Designing a nanobody against an anti-anti-sigma factor

How does a protein grip a site that is part strand edge, part helix surface? The strand offers backbone groups that need precisely aligned hydrogen bonds, while the surface beside it mixes greasy side chains with polar and acidic ones that are costly to bury without a partner. This is the problem posed by the anti-anti-sigma factor from Nonomuraea solani.

Target sequence: MYGRHPPLTDVTLVPHPLGLKVTGEIDYANRHVLAGALDQALQTGKQDLRLDLSGLTFIDVAGMRVIVAGAGRLPQGRRLILAPVSPQARRLLTLTGWRHASGLHMP

Starting nanobody: QVQLVESGGGLVQAGGSLRLSCAASGRDVSSYHLGWFRQAQGKEREFVATILRRSGKTYYTNSVKGRFTISRDDATNTVYLQMNSLKPEDTAIYYCAAFRSDGDDVTFGSTSWDYWGQGTQVTVSS

The two are predicted to dock like this:
């Protein structure tokens, strides 16, 4: 994404059910916000983590890698559930082959 | 309306400590969670810490965990940021901020924070 429009990013931790809601755009400038929020959510509880990407208008490959890496760090039996997934995010997961990454669940 | 006034910034050597204060006042101040962001020169404003008003639950960005402690005094609507083991990379303008939430939701991006203080400079020399 060009720097002409600063990315408007919001990552909200929701406790019940435990999850994150991502809105706006994820790129190099704000990827750390997503990474930090995932770390916070992992420390908040032990249940499956829900990730609502319905408000995500853009994510680059490196941003998606943050999500996939987060899923891969989950302990056995705990999943990162992508629900709902935006069409752009679903397409990117398909193109990269990460749709089936360890710990990741797409209902 | 919420007004936020920060204090406690300054110049300190690496390894030192500072305590920031943020006094909140105004209509409906009790409906807002308070927290801290910082902005280093040439960088985006980043989340540092928050304490949720109802639960008292705290959240910290990873780079400050174990070194910074957020606390509050409900009687005075004041939050504090105790900053220990300061590093040159902690150099930034520190902003107090407020966001409204009816529950325990917490946002880490700055765009959902409604009110901001003027900022206080923290400079950590090596």
């Amino acid at each position: 994404m060009y720097g002409r429009h600063p990315p408007l990013t919001d990552v909200t931790l929701v406790p019940h059910p435990l999850g994150l809601k991502v809105t706006g755009e994820i790129d190099y400038a704000n990827r750390h916000v997503l990474a930090g929020a995932l770390d916070q959510a992992l420390q908040t509880g032990k249940q499956d983590l829900r990730l609502d990407l319905s408000g995500l208008t853009f994510i680059d490959v490196a941003g998606m890698r943050v999500i996939v890496a987060g899923a891969g760090r989950l302990p056995q039996g705990r999943r990162l559930i992508l629900a709902p997934v935006s069409p752009q995010a679903r397409r990117l997961l398909t193109l990269t082959g990460w749709r089936h990454a360890s710990g990741l669940h797409m209902p | 309306q919420v007004q936020l006034v920060e204090s406690g910034g300054g110049l300190v050597q690496a390894g030192g400590s500072l305590r920031l204060s943020c006094a909140a006042s105004g209509r409906d101040v009790s409906s807002y969670h308070l927290g801290w962001f910082r902005q280093a020169q040439g960088k985006e404003r980043e989340f540092v810490a928050t304490i949720l008003r109802r639960s008292g639950k705290t959240y910290y960005t990873n780079s400050v965990k174990g070194r910074f402690t957020i606390s509050r005094d409900d009687a005075t609507n004041t939050v504090y940021l105790q900053m220990n083991s300061l590093k040159p990379e902690d150099t930034a303008i520190y902003y107090c901020a407020a966001f409204r939430s009816d529950g325990d939701d917490v946002t880490f991006g700055s765009t959902s924070w409604d009110y901001w203080g003027q900022g206080t400079q923290v400079t950590v020399s090596s």

All structures here are computer models, and all effects on binding are predicted from them rather than measured. Numbering runs sequentially along each chain, not by an antibody scheme. Every residue named with a number below 45 is the target's, and the rest are the binder's.

At the start, the binder's third recognition loop, CDR3, lies along the target strand, where Val106 and Phe108 pair backbone to backbone with Leu13 and Val11. Nearby, the binder's Tyr59, Tyr60, Asn62 and Lys65 meet the target helix. Each mutant is made from the working design, the best so far.

1. What happens with lysine in place of Tyr59, serine in place of Asp104 and aspartate in place of Thr107? The mutant scores far below the starting design. Tyr59 had rested against the target's Leu13 and Gln40, and Thr107 had hydrogen-bonded to Asp10; now the model cannot place the binder reliably. An aspartate facing Asp10 may be repelled, though the mutations cannot be judged separately.

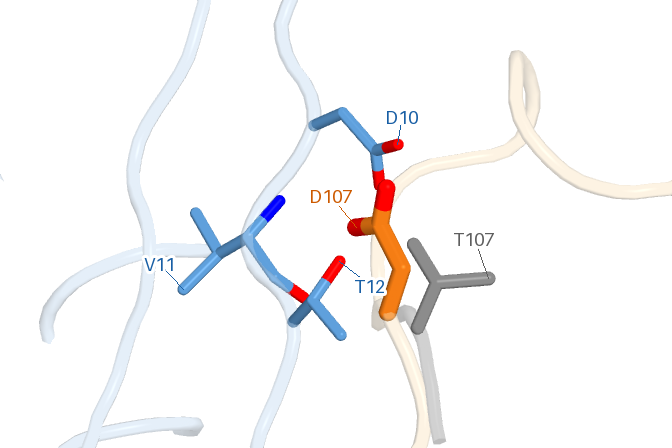
Aspartate in place of Thr107, overlaid on the earlier pose near Asp10, with the old side chain gray, the new one orange and target residues blue. In every panel, a dashed line is a polar contact in that particular model; the description keeps to bonds found in a majority of the models.

2. What about leucine in place of Tyr59, glutamate in place of Asp105, serine in place of Thr107 and alanine in place of Phe108? By the model, this mutant is far less likely to bind. No dependable complex emerges. The Phe108 ring had covered the target's Leu13, Ala37 and Gln40, and alanine's short reach is one plausible cause.

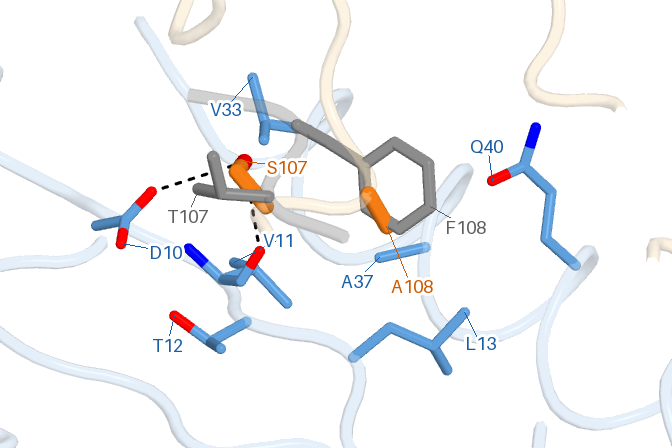
Alanine in place of Phe108 and serine in place of Thr107, with the target's Asp10, Leu13, Ala37 and Gln40.

3. How does tryptophan in place of Thr107 fare? It scores far below the working design. Threonine had offered the target's Asp10 a hydroxyl close to the backbone. The bulky indole probably cannot reproduce that geometry, and the binder's position becomes uncertain.

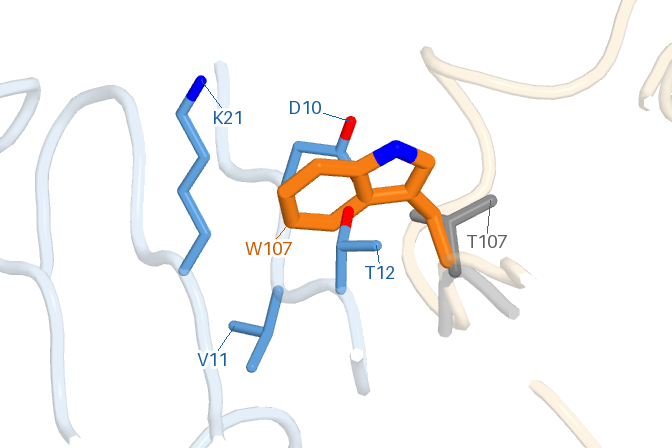
Tryptophan in place of Thr107, overlaid on the earlier pose beside the target's Asp10, Thr12 and Lys21.

4. What follows from isoleucine in place of Thr107 and aspartate in place of Ser112? Predicted binding becomes much less likely. Both original hydroxyls had bonded to the target's Asp10. Neither isoleucine's side chain nor a charged aspartate can donate such a bond, which may be why no clear arrangement is found.

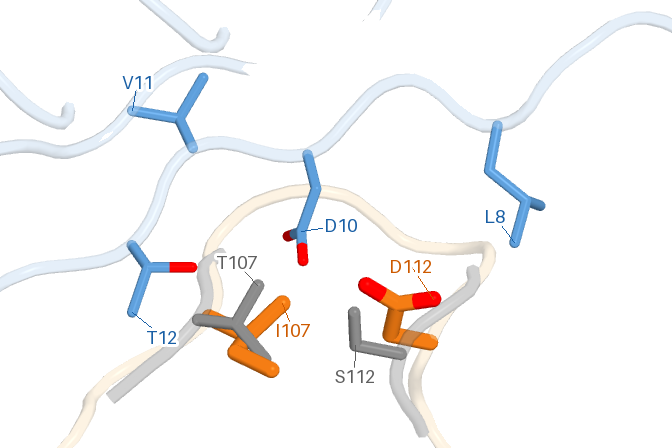
Isoleucine in place of Thr107 and aspartate in place of Ser112, near the target's Leu8 and Asp10.

5. And glycine in place of Asp105, with aspartate in place of Ser112? This pair scores far below the working design. Asp105 had leaned on the target's Thr12 and Val14, and the new contacts are too uncertain to read. Glycine may loosen the loop, while the acid at 112 may repel Asp10.

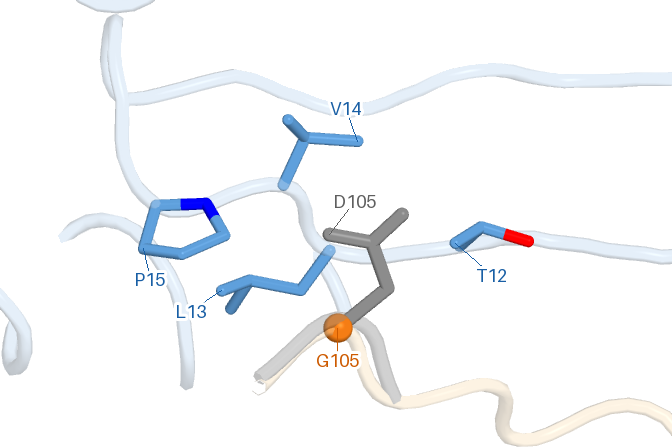
Glycine in place of Asp105, overlaid on the earlier pose by the target's Thr12 and Val14.

6. What comes of glycine in place of Asp104, leucine in place of Phe108, valine in place of Thr111 and threonine in place of Ser112? The model rates the mutant far less likely to bind and finds no settled fit. Thr111 had touched the target's Leu8 and bonded to the Thr9 backbone. Losing its hydroxyl could matter, as could losing the ring at 108.

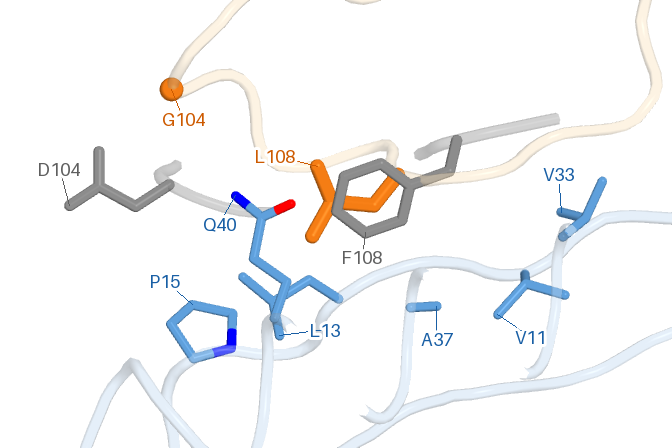
Leucine in place of Phe108 and glycine in place of Asp104, with the target's Leu13, Pro15 and Ala37.

7. How do proline in place of Lys57, phenylalanine in place of Asp105 and glutamine in place of Phe108 perform? Together they score far below the working design, with no trustworthy placement. Polar glutamine seems a poor substitute for a ring against the target's Leu13 and Ala37, but either companion mutation may contribute.

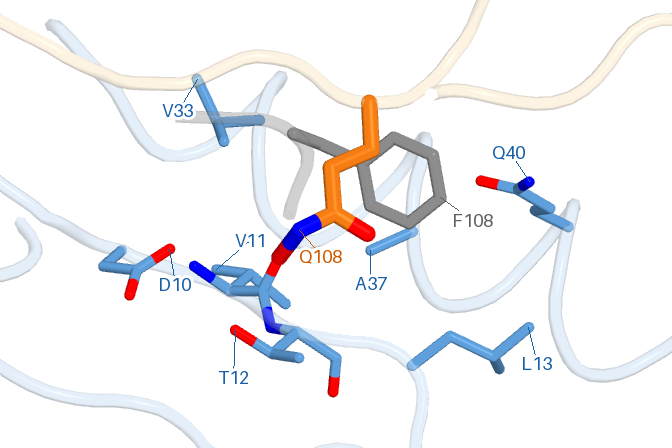
Glutamine in place of Phe108, among the target's Val11, Leu13, Ala37 and Gln40.

8. What if tryptophan in place of Thr107 comes with glutamine in place of Thr111? The mutant is far less likely to bind, by the model. The former bonds to the target's Asp10 and Thr9 can no longer be assigned. Tryptophan alone causes a large drop, so little can be learned about the glutamine.

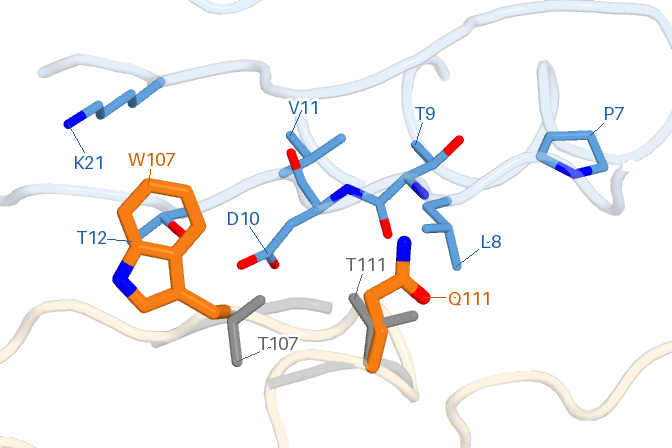
Tryptophan in place of Thr107 and glutamine in place of Thr111, overlaid on the earlier pose along the target's Leu8, Thr9 and Asp10.

9. What does glutamate in place of both Tyr59 and Phe108 do? It scores far below the working design and leaves the complex ill defined. Both rings had lain against the target's Leu13 and Gln40, and burying charges beside that leucine is probably costly.

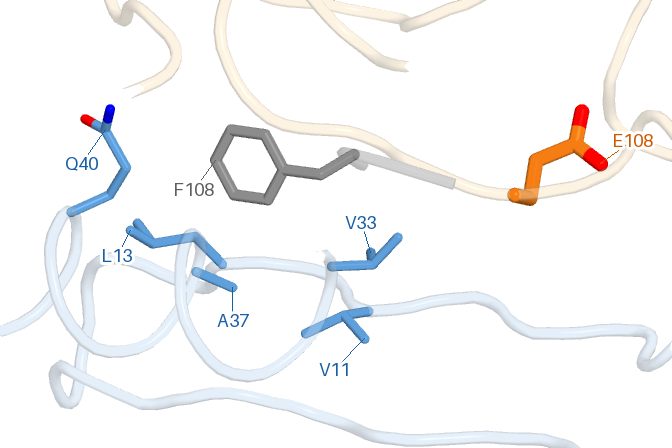
Glutamate in place of Phe108, overlaid on the earlier pose near the target's Leu13, Ala37 and Gln40.

10. What about threonine in place of Lys57, glutamate in place of Asp104, serine in place of Thr111 and glycine in place of Ser112? This mutant scores above the start and becomes the working design. Ser111 keeps the contacts with the target's Leu8 and Thr9. Gly112 gives up a hydrogen bond to Asp10, but the binder's Gly109 backbone gains one, perhaps because the loop resettles. Position 57 loses a faint contact with Thr44, and 104 still only grazes Leu13 and Pro15. No single mutation can take the credit.

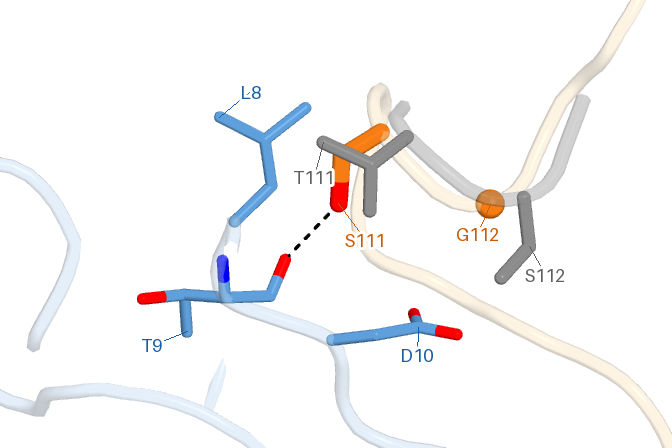
Serine in place of Thr111 and glycine in place of Ser112, beside the target's Leu8, Thr9 and Asp10.

11. What results from aspartate in place of Gly56, isoleucine in place of Val106 and serine in place of both Gly109 and Gly112? Modelled binding is far less likely than for the working design. Val106 and Gly109 had made backbone bonds to the target's Leu13 and Asp10. Replacing glycines may restrict loop shape, but without a credible structure the cause stays open.

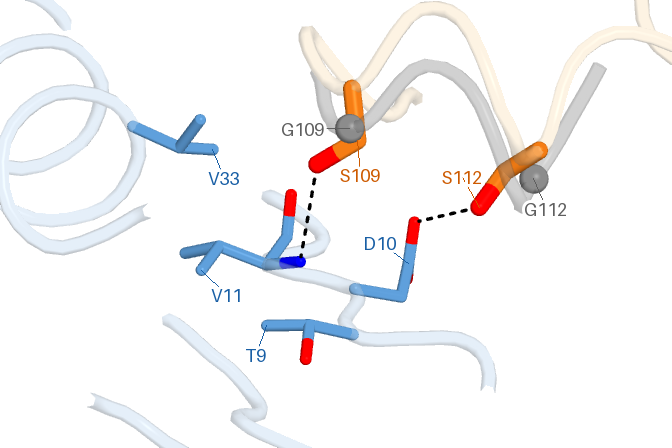
Serine in place of Gly109 and Gly112, near the target's Thr9, Asp10 and Val11.

12. How does isoleucine in place of Val106 fare with serine in place of both Thr107 and Gly109? The mutant is more likely to bind, by the model, and all three mutations are carried forward. Ile106 retains the pairing with the target's Leu13, and Ser107 the bond to Asp10. Ser109 now rests against Asp10 and bonds to the Val11 backbone, possibly outweighing Asp105's lost contact with Thr12. Two of these mutations also appear in the previous mutant, so their company evidently matters.

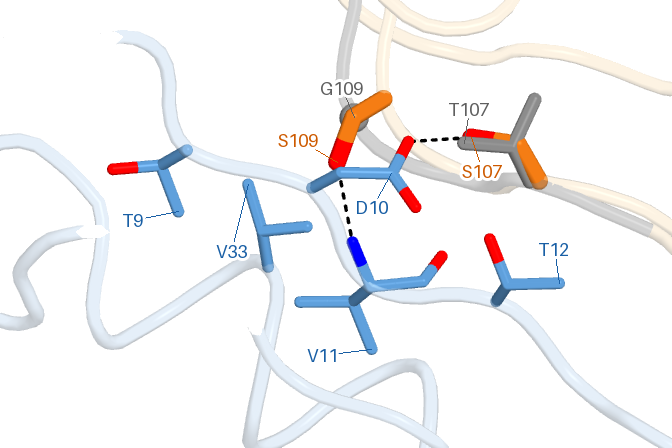
Serine in place of Gly109 and Thr107, with the target's Asp10, Val11 and Thr12.

13. What happens with histidine in place of Phe99 and tryptophan in place of Phe108? The pair scores above the working design and is kept. Trp108 preserves the backbone bond to the target's Val11 and the contacts with Leu13, Ala37 and Gln40, and also reaches Gly36. Meanwhile the binder's Tyr60 loses its bond to Gln40, and Ser111 leaves Leu8. Broader coverage of the helix is a plausible explanation, though position 99, with no lasting target contact before or after, could act indirectly.

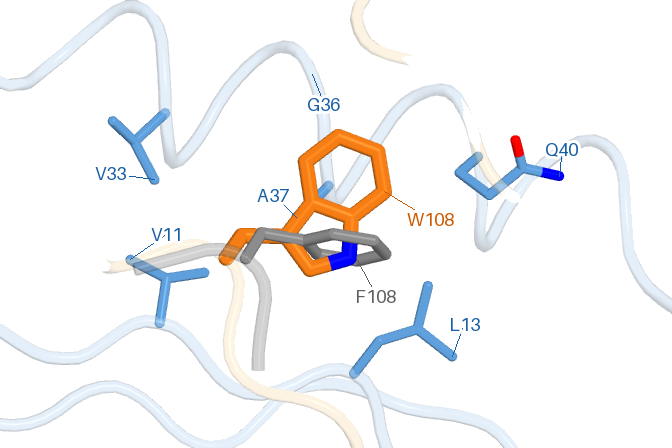
Tryptophan in place of Phe108, with the target's Leu13, Gly36, Ala37 and Gln40.

14. And methionine in place of Ile106, with proline in place of Ser107? The model finds binding much less likely and gives no firm orientation. These positions had held the target's Leu13 and Asp10. Proline lacks a hydroxyl and constrains the backbone, so it may disturb both the Asp10 bond and the strand pairing, although methionine is not cleared.

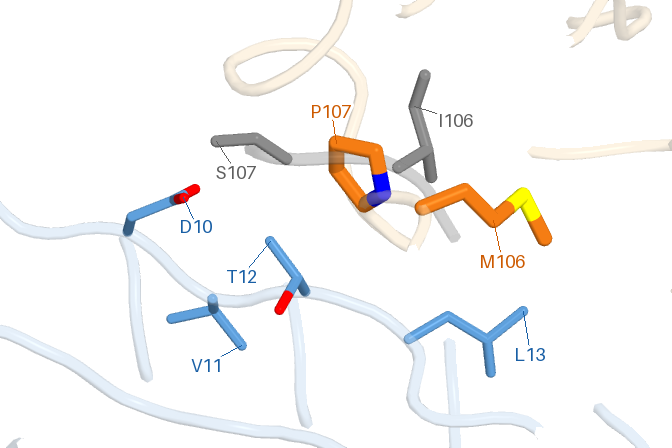
Methionine in place of Ile106 and proline in place of Ser107, along the target's Asp10 to Leu13.

15. What comes of glutamate in place of Tyr59, tyrosine in place of Asp105, glycine in place of Ser107 and phenylalanine in place of Ser111? The mutant scores far below the working design, and its interface is unresolved. It removes the hydroxyls facing the target's Asp10 and Thr9 and changes the side chains against Leu13, Val14 and Gln40. Any of these could be responsible.

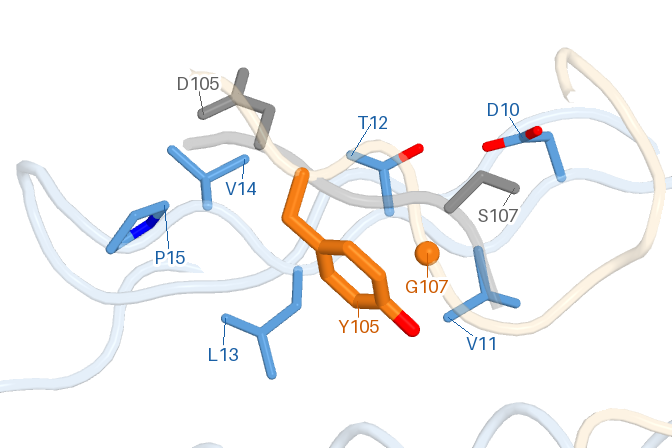
Tyrosine in place of Asp105 and glycine in place of Ser107, overlaid on the earlier pose by the target's Asp10 and Val14.

16. What does threonine in place of Ser107 do? It makes predicted binding far less likely. Serine had bonded to the target's Asp10, and with just one added methyl group the model no longer seats the binder convincingly. Yet threonine makes the same bond in the starting design, so the contacts do not explain the drop. Perhaps the altered loop has no room for the methyl, which could also bear on mutant 11.

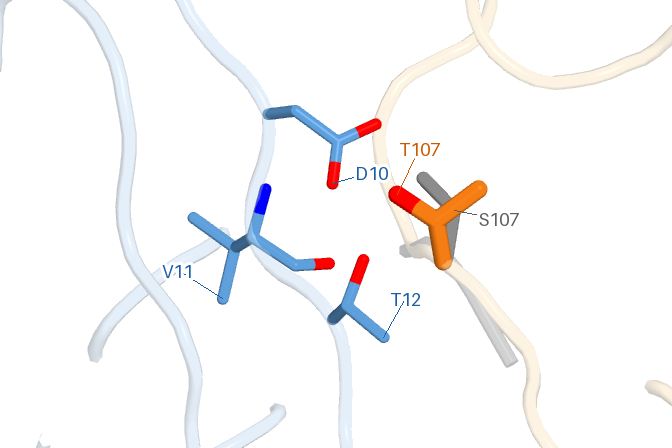
Threonine in place of Ser107, overlaid on the earlier pose near the target's Asp10, Val11 and Thr12.

17. How do glycine in place of Ser109 and asparagine in place of Ser111 perform? They score about level with the working design, which stays unchanged. Gly109 loses the bond to the target's Val11 and only brushes the surface. Asn111 keeps the Thr9 bond and touches Leu8, while the binder's Ile106 settles against Leu13. The gains and losses may cancel.

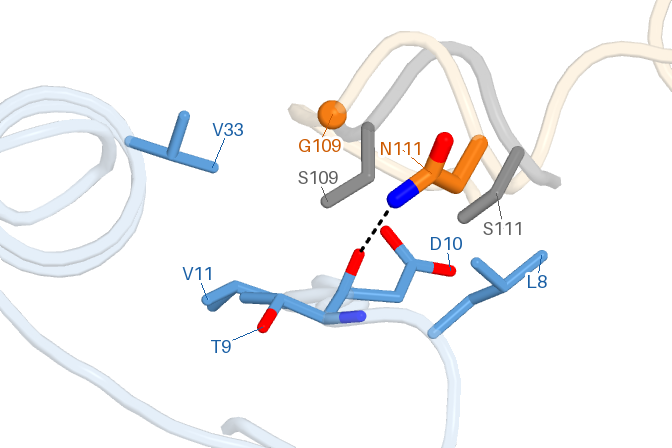
Glycine in place of Ser109 and asparagine in place of Ser111, beside the target's Leu8 to Val11.

18. What follows from threonine in place of Gly103? The mutant is more likely to bind, by the model, and becomes the working design. Neither residue steadily touches the target. Elsewhere, the binder's Glu46 gains a hydrogen bond to His32, Ser111 regains Leu8 and bonds to Asp10, and Trp108 loses contact with Leu13. The effect appears indirect, perhaps through a less flexible loop.

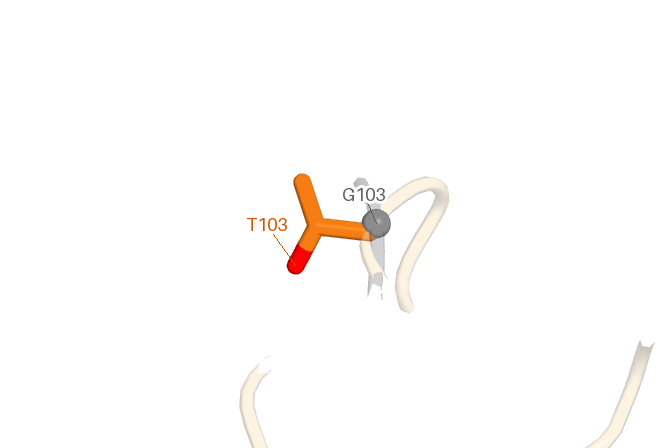
Threonine in place of Gly103, with no target residue close enough to draw.

This last mutant is the best overall, scoring far above the start with a confidently predicted interface. It carries Thr57, His99, Thr103, Glu104, Ile106, Ser107, Trp108, Ser109, Ser111 and Gly112.

Final nanobody: QVQLVESGGGLVQAGGSLRLSCAASGRDVSSYHLGWFRQAQGKEREFVATILRRSGTTYYTNSVKGRFTISRDDATNTVYLQMNSLKPEDTAIYYCAAHRSDTEDISWSSSGWDYWGQGTQVTVSS

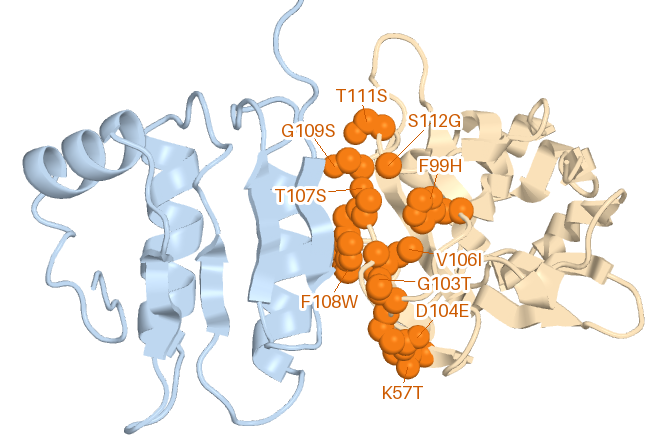
The whole final complex, with the target pale blue, the binder pale orange and side chains that differ from the start as orange spheres.

What does this target want from a binder? The predictions favor a CDR3 whose backbone at 106 and 108 pairs with the target's Leu13 and Val11, with a large aromatic side chain at 108 lying against the helix at Gly36, Ala37 and Gln40. Around it they favor small hydrogen-bonding side chains: serine at 107 for Asp10 and, less strictly, serines at 109 and 111 for the Val11 and Thr9 backbones. The binder's Glu104 and Asp105 extend the contact to Pro15 and Val14, its Tyr59 covers Leu13 and Gln40, and its Glu46 and Asn62 bond to His32 and Asp39.

The predictions disfavor bulk at 107, where even threonine scores poorly in the altered loop. They also disfavor acids facing Asp10 and the loss of the rings at 59 and 108, though that evidence comes only from combined mutations.